The binder, a nanobody, covers a mostly helical patch on a polyhydroxyalkanoic acid system family protein from Derxia. Phenylalanines and a methionine form a greasy surface there, bordered by charged side chains.

Target sequence: MASISITRNHQLGLEGARRVSQKVVDKLAEKFGLSSGGWQGNSLAFYRPGVDGKVQISDSRVEVTIELGFMFAGFAGAIEQQLAASIDKAIAAG

Starting nanobody: EVQLVESGGGVVQPGGSLRLSCVASRISISFRLMAWYRQTPGNQRDWLATILNEELMDYADSVKGRFTVSRDNAKNTVYLQMNSLRPEDTALYYCRDKEKNYWGQGTLVTVSS

Folding the sequences together gives this model.
Amino acid sequence: MASISITRNHQLGLEGARRVSQKVVDKLAEKFGLSSGGWQGNSLAFYRPGVDGKVQISDSRVEVTIELGFMFAGFAGAIEQQLAASIDKAIAAG
Amino acid sequence: EVQLVESGGGVVQPGGSLRLSCVASRISISFRLMAWYRQTPGNQRDWLATILNEELMDYADSVKGRFTVSRDNAKNTVYLQMNSLRPEDTALYYCRDKEKNYWGQGTLVTVSS
């Protein structure tokens, strides 16, 4: 089992963070075949068998955590790098 | 039911190349964790490569740089491109769906002069 945790500060405000986070989750879902549970307050879950992920947002912060089951653990480093790049790009674009 | 069928094995000289194919039926391989293994008589199957999508692949050290795993979801097919083949690459090569634990029948690769 492997864990990914990425936190970024931003100046987009809560609605900007929600928009950016939705774009990031949509891209992950497209790339990895994930489902999303919709927003529960400021939290958005995404998942498939062997992958449990969550985005938590505030007016100044975005946190993404992913728990990877054994079958995906070998990809943890690559997924983290792609996720970090995707988040940074999305925040920069606003 | 679900079948994985490997093909493309054969006899090749050292230094040569082969491309193996694994065609799936009764399941879509889209978003599935697919892998290649090989086996010599009397030994366990050795993991070679795993692919989740066209950007995420992982390789055993013994084949890194010589073998490339890829997929074509429209053809429901996984490939293993094997370059710079050596006699020790001689084995029965298997395709596997790691998520459901389905295996193919294998395709034989013989590397000899």
């Amino acid at each position: 089992m492997a864990s990914i945790s990425i936190t970024r500060n931003h100046q987009l405000g809560l609605e900007g963070a929600r928009r950016v986070s939705q774009k990031v989750v949509d891209k992950l879902a497209e790339k990895f075949g994930l489902s999303s549970g919709g927003w529960q307050g400021n939290s958005l879950a995404f998942y498939r068998p062997g992958v449990d992920g969550k985005v938590q947002i505030s007016d100044s912060r975005v946190e993404v955590t992913i728990e990877l089951g054994f079958m995906f653990a070998g990809f943890a480093g690559a997924i983290e790098q792609q996720l970090a790049a995707s988040i940074d790009k999305a925040i920069a674009a606003g | 039911e679900v079948q994985l069928v490997e093909s493309g094995g054969g006899v090749v000289q050292p230094g040569g190349s082969l491309r193996l194919s694994c065609v799936a039926s009764r399941i879509s391989i889209s978003f599935r964790l697919m892998a290649w293994y090989r086996q010599t008589p009397g030994n366990q199957r050795d993991w070679l490569a795993t692919i989740l999508n066209e950007e995420l692949m992982d390789y055993a050290d013994s084949v890194k740089g010589r073998f490339t795993v890829s997929r074509d979801n429209a053809k429901n097919t996984v490939y293993l491109q094997m370059n710079s083949l050596r006699p020790e690459d001689t084995a029965l090569y298997y395709c596997r769906d790691k998520e459901k634990n389905y295996w193919g029948q294998g395709t034989l690769v013989t590397v000899s002069s």

Residues are numbered sequentially along each chain, not by an antibody scheme. All structures here are computed, and every change in binding is a prediction rather than a measurement.

At the start, the binder's L33 in CDR1 and T50, L52, L56 and D58 in CDR2 share the target's F32, M71, F72 and F75. The binder's F31 lies against target residues K31, F32 and G33, while its E55 and E99 pair with the target's K31 and R48, respectively. Swaps are always in the binder, and each variant is built on and compared with the current lead, initially this design.

The first variant combines F31->E, T50->L and N53->Y, and it ranks far lower. No reliable pose emerges, so there are no new contacts to read. It puts a charge where a ring met the target, enlarges the residue against the target's F75, and replaces an asparagine hydrogen-bonded to the backbone of the target's K31. Any of these could be responsible.

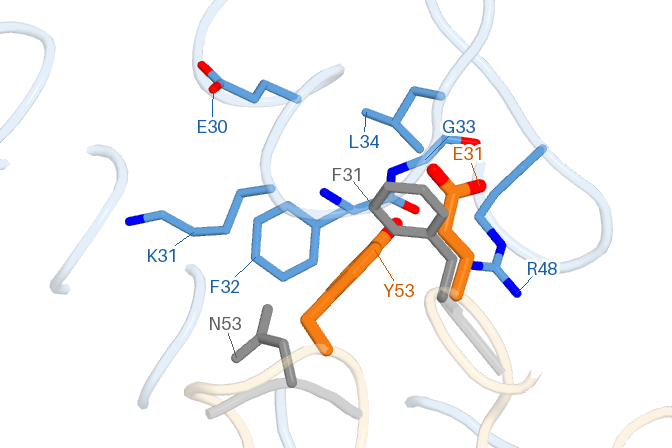
F31->E and N53->Y are laid onto the earlier pose near target residues K31, F32 and R48, with old side chains gray, new ones orange and target residues blue. Only one of the repeated predictions is pictured each time, with dashes for its possible hydrogen bonds; the text counts only contacts that most of the models share.

F31->I with L56->P is predicted to destabilize the complex greatly, and the binder's placement becomes uncertain. Isoleucine lacks the flat face that the binder's F31 offers the target. Proline shortens the side chain touching the target's F32 and F75 and may also strain CDR2.

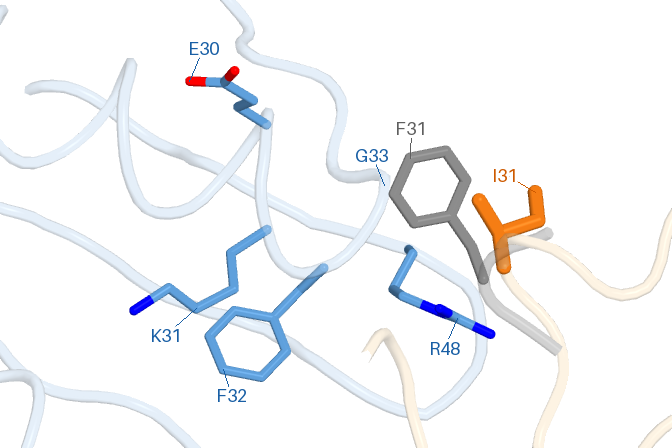
F31->I is laid onto the earlier pose beside target residues K31, F32 and G33.

Together, T50->Y, L56->F and D58->S rank worse. All three original residues touch the target's F75, and the variant has no dependable pose. Two added rings may crowd that phenylalanine, although the effects cannot be separated.

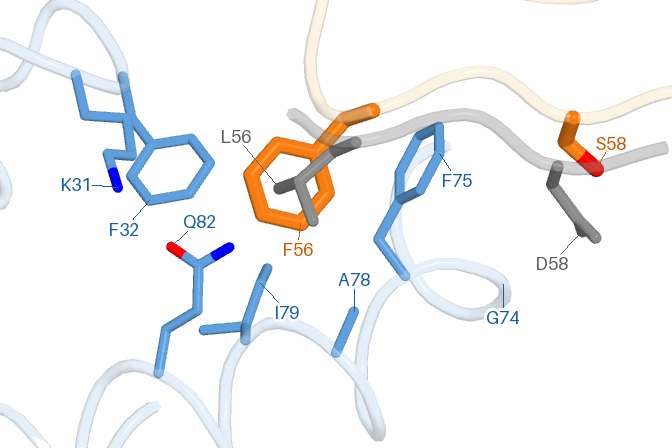
L56->F and D58->S are shown with target residues F32, G74 and F75.

A variant with L52->H and L56->I is far inferior by the score, with no trustworthy docking. Both leucines lie on the target's phenylalanines. Histidine is more polar and isoleucine branches closer to the backbone, so either could disturb the fit.

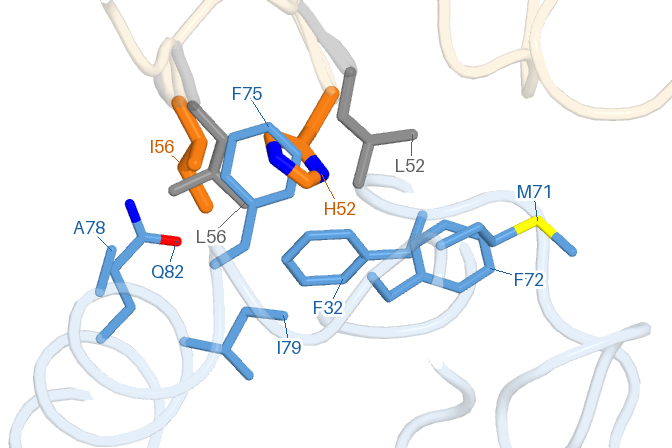
L52->H and L56->I are overlaid on the earlier pose near target residues F32, F72 and F75.

S30->R and E55->D rank better and become the current lead. The binder's S30 had no steady contact, and the arginine only grazes the target's E30, an opposite charge. The shorter aspartate keeps the salt bridge to the target's K31 and now also packs against it, while the binder's L52 loses touch with the target's F75. A snugger charge pair may help, but neither swap is tested alone.

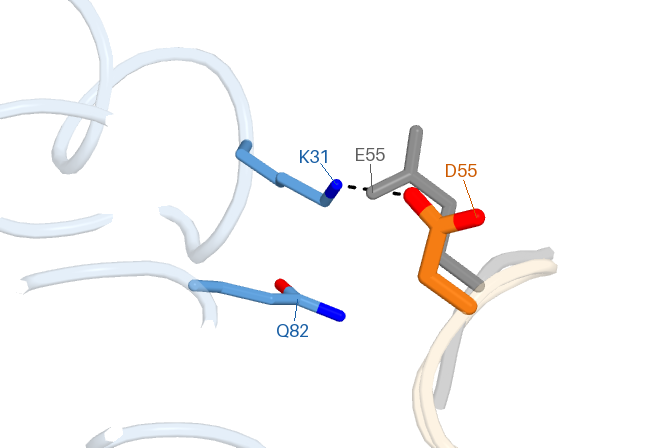
E55->D is shown with target residues K31 and Q82.

With R30->G, L52->G and D58->Q, the design ranks far worse and has no convincing pose. Glycine at 52 removes the side chain that covered the target's F32 and F72, and two new glycines could loosen the loops. The glutamine, at a position facing the target's F75, cannot be judged separately.

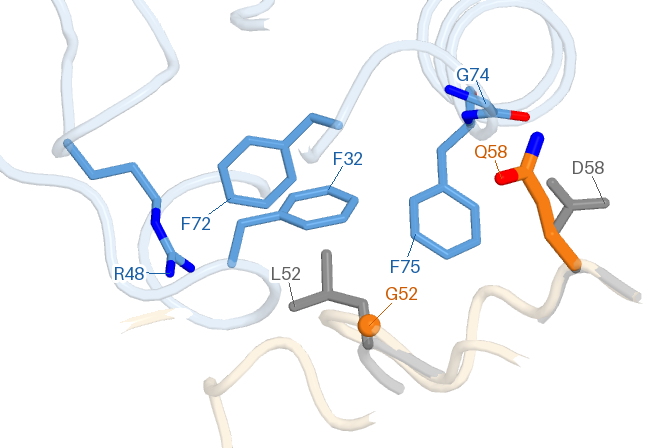
L52->G and D58->Q are placed on the earlier pose by target residues F32, F72 and F75.

I51->M, D55->N and M57->K leave the ranking about level, and the current lead stays. Position 51 has no steady contact either way, and position 57 still only brushes the target's F75. The neutral asparagine gives up the salt bridge to the target's K31 and lightly touches its Q82. That bridge therefore seems dispensable, unless the other swaps offset its loss.

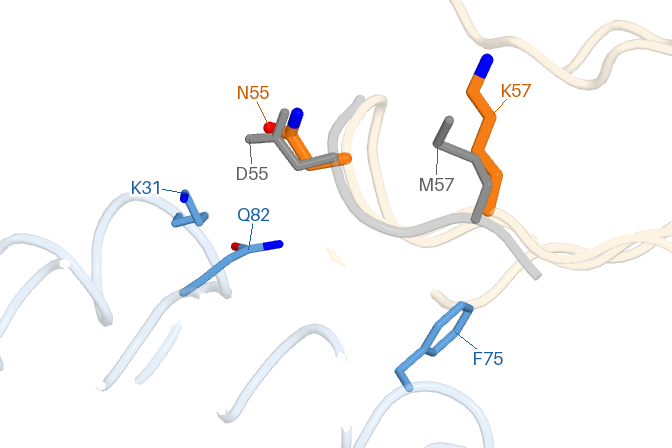
D55->N and M57->K are shown with target residues K31, F75 and Q82.

The pair L52->Y and L56->Y is predicted to destabilize the complex severely, leaving the pose unresolved. In the current lead, the binder's L56 nestles among the target's F32, F75, A78 and I79, where a tyrosine may not fit. The pair cannot tell us how either ring would fare alone.

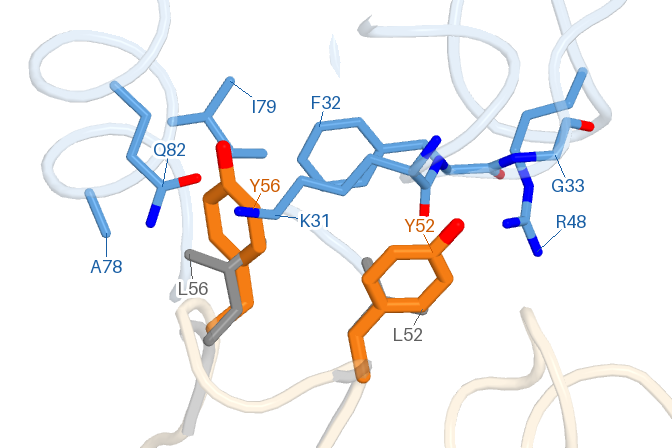
L52->Y and L56->Y are laid onto the earlier pose near target residues F32, R48, A78 and I79.

L52->I plus E99->Q ranks much lower. Here the pose is readable: isoleucine keeps the target's F32 and F72 and adds F75, which the binder's L33 loses. Glutamine still touches the target's M71, but the salt bridge to the target's R48 becomes a hydrogen bond. The lost charge pair is a plausible cause, though the shifted packing may contribute.

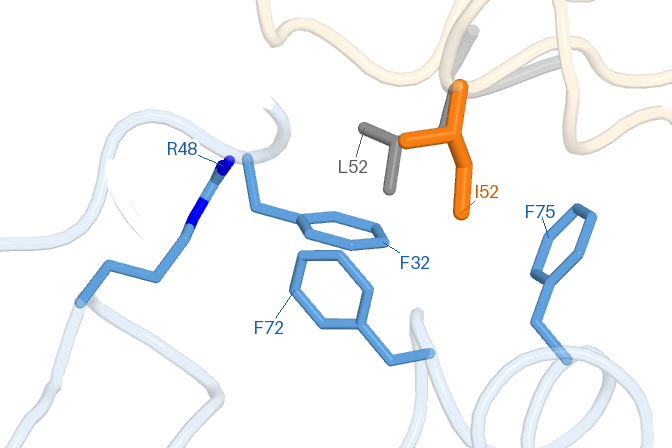
L52->I is shown among target residues F32, R48, F72 and F75.

The combination L52->I, L56->R and D58->A is far inferior by the score, and its position on the target is unclear. The same isoleucine kept a pose in the previous variant, so suspicion falls on the other two. Arginine in particular would bring a charge into the nonpolar surroundings of the binder's L56.

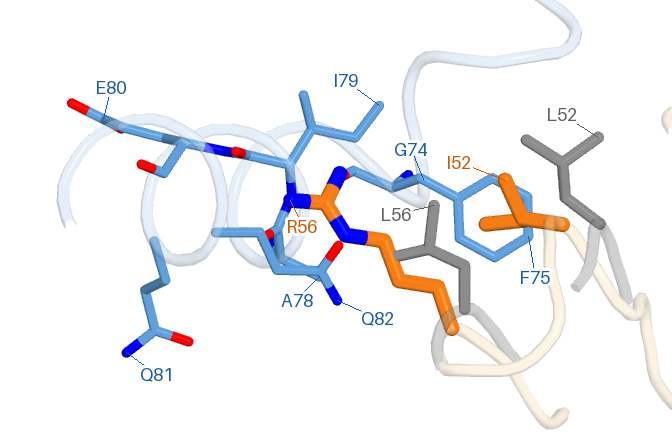
L56->R and L52->I are overlaid on the earlier pose near target residues F75, A78 and I79.

R30->K and L52->K rank far worse, without a credible pose. The first swap keeps the charge at a marginal contact. The second looks more disruptive, since it sets a positive charge against the target's F32 and F72 and near its positive R48.

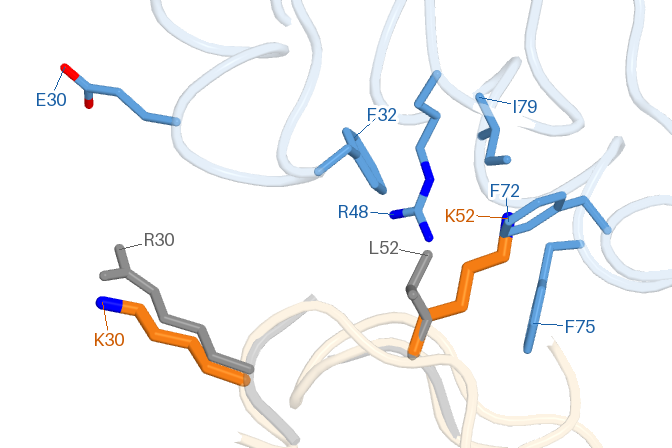
L52->K and R30->K are placed on the earlier pose with target residues E30, F32, R48 and F72.

L52->Y with D58->L is predicted to stabilize the complex and becomes the current lead. Tyrosine retains the packing on the target's F32 and F72, adds packing on R48, and hydrogen-bonds to both R48 and the F32 backbone. Leucine replaces a charge beside the target's F75 with a nonpolar group that also reaches G74, and the binder's D55 gains contact with the target's Q82. Both swaps look chemically suitable and share the credit. In hindsight, L56->Y is the likelier problem in the earlier double-tyrosine variant.

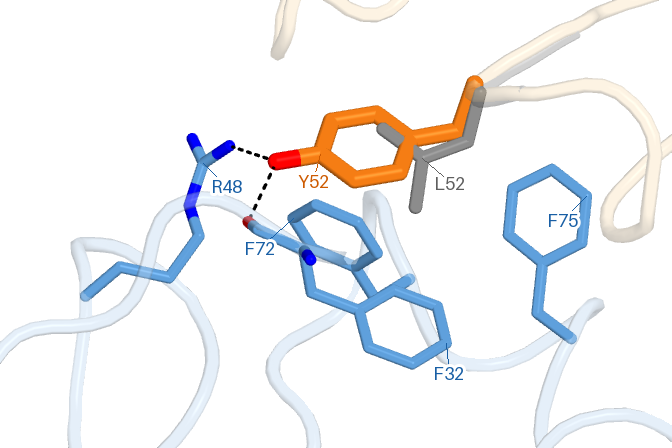
L52->Y is shown with target residues F32, R48, F72 and F75.

Y52->L together with N53->Y ranks lower. The restored leucine touches the target's F32, F72 and F75 but cannot make the tyrosine's hydrogen bonds. The new ring at 53 rests on the target's K31, which the asparagine only skimmed. Meanwhile, the binder's D55 stops packing against the target's K31 and Q82, and its L56 leaves the target's A78. This is consistent with a useful Y52, though the swap at 53 may also cost something.

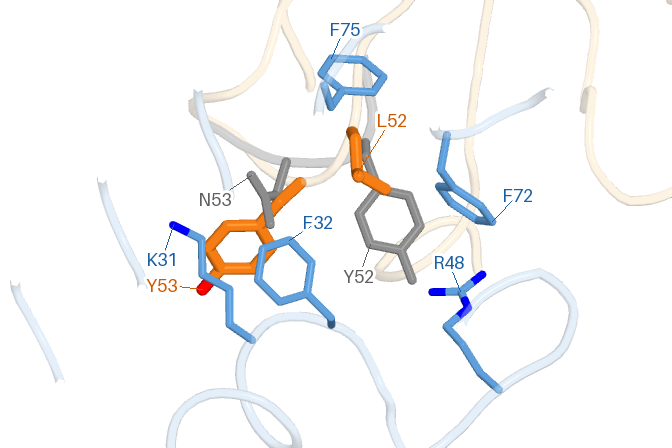
Y52->L and N53->Y are shown with target residues K31, F32 and R48.

Combining T50->V, N53->P and E99->D gives a far lower rank and no settled pose. Valine removes a hydroxyl next to the target's F75, proline restricts the CDR2 backbone, and aspartate may be too short to reach the target's R48 as glutamate does. Which matters most is unknown.

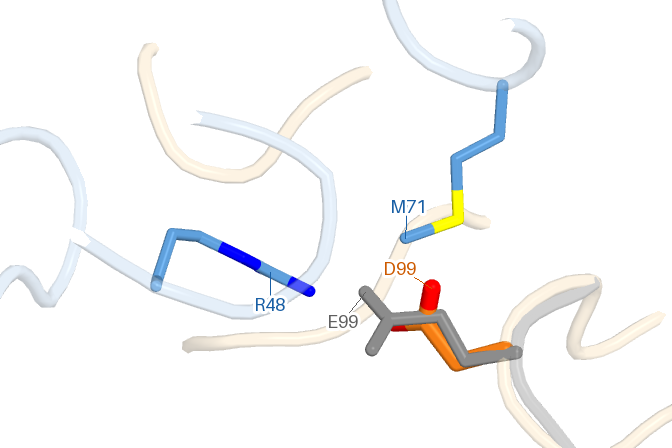
E99->D is laid onto the earlier pose beside target residues R48 and M71.

F31->Y, L33->I and L56->I are predicted to destabilize the complex sharply, and the binder cannot be placed reliably. These look like mild swaps, but they alter three packing residues at once, including the binder's L33 against the target's M71, F72 and F75. Shape may matter here as much as greasiness.

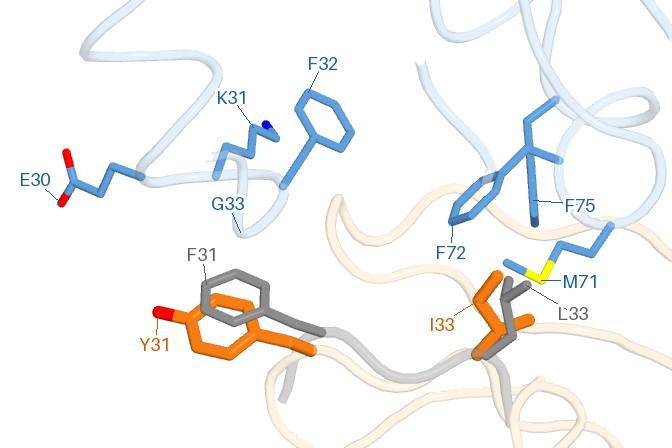
F31->Y and L33->I are overlaid on the earlier pose near target residues F32, M71, F72 and F75.

A variant carrying M57->K, K98->L and K100->R is superior by the score and takes over as the current lead. Position 57 still just brushes the target's F75, the new leucine in CDR3 makes faint contact with the target's M71, and position 100 has no steady partner. The binder's D55 and L56 even lose packing on the target's Q82 and A78, respectively. The contacts do not explain the gain.

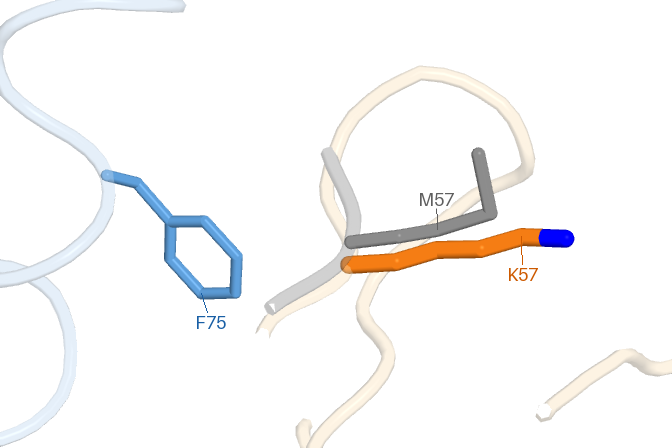
M57->K is shown beside the target's F75.

L56->I with L58->W ranks much worse and yields no dependable pose. Isoleucine reshapes the contact with the target's F32, F75 and I79, while tryptophan may be too bulky over the target's G74 and F75.

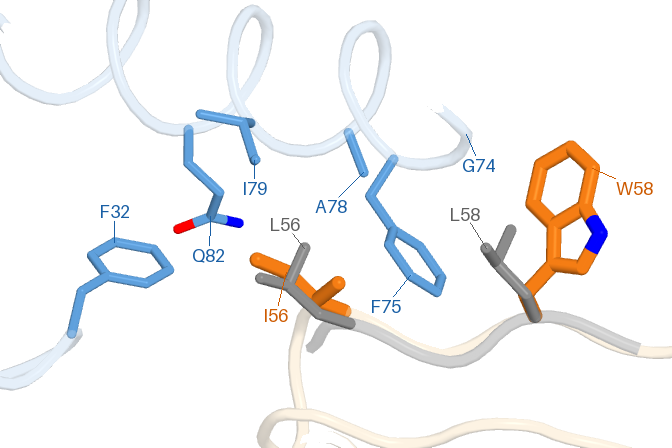
L56->I and L58->W are shown with target residues F32, G74, F75 and I79.

The best design overall carries S30->R, L52->Y, E55->D, M57->K, D58->L, K98->L and K100->R. It ranks far higher than the start, and its interface is predicted with confidence.

Final nanobody: EVQLVESGGGVVQPGGSLRLSCVASRISIRFRLMAWYRQTPGNQRDWLATIYNEDLKLYADSVKGRFTVSRDNAKNTVYLQMNSLRPEDTALYYCRDLERNYWGQGTLVTVSS

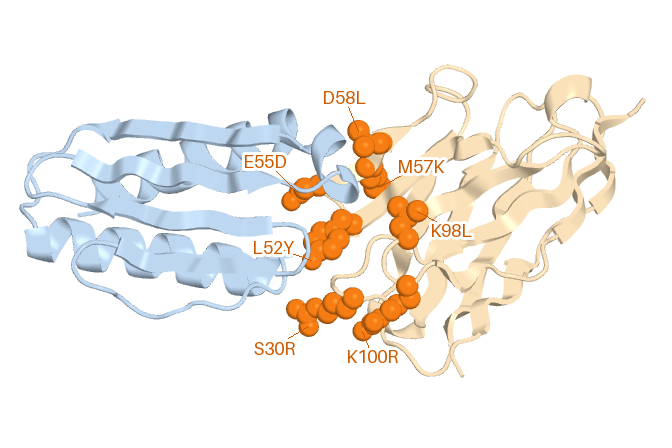
The whole final complex is shown with the target pale blue, the binder pale orange and side chains that differ from the start as orange spheres.

For this target, the predictions favor close-fitting, largely nonpolar coverage of its F32, M71, F72 and F75, supplied by the binder's F31, L33, T50, L56 and L58. At binder position 52 they favor tyrosine, introduced alongside L58, which can pack on the target's rings while hydrogen-bonding to its R48 and F32 backbone. The target's R48 also engages the backbone of the binder's F31 and is best paired with a glutamate at 99. An aspartate at 55 suits the target's K31, though that charge appears less essential.

The predictions disfavor charge or glycine at binder position 52, proline in CDR2, and large rings crowded around the target's F75. Every variant that replaces the binder's F31, L33, T50, L56 or E99 ranks lower, even with similar side chains such as isoleucine for L56. Because those swaps always come with others, these are positions to preserve on suggestive evidence, with the peripheral positions 30, 57, 98 and 100 offering more room for change.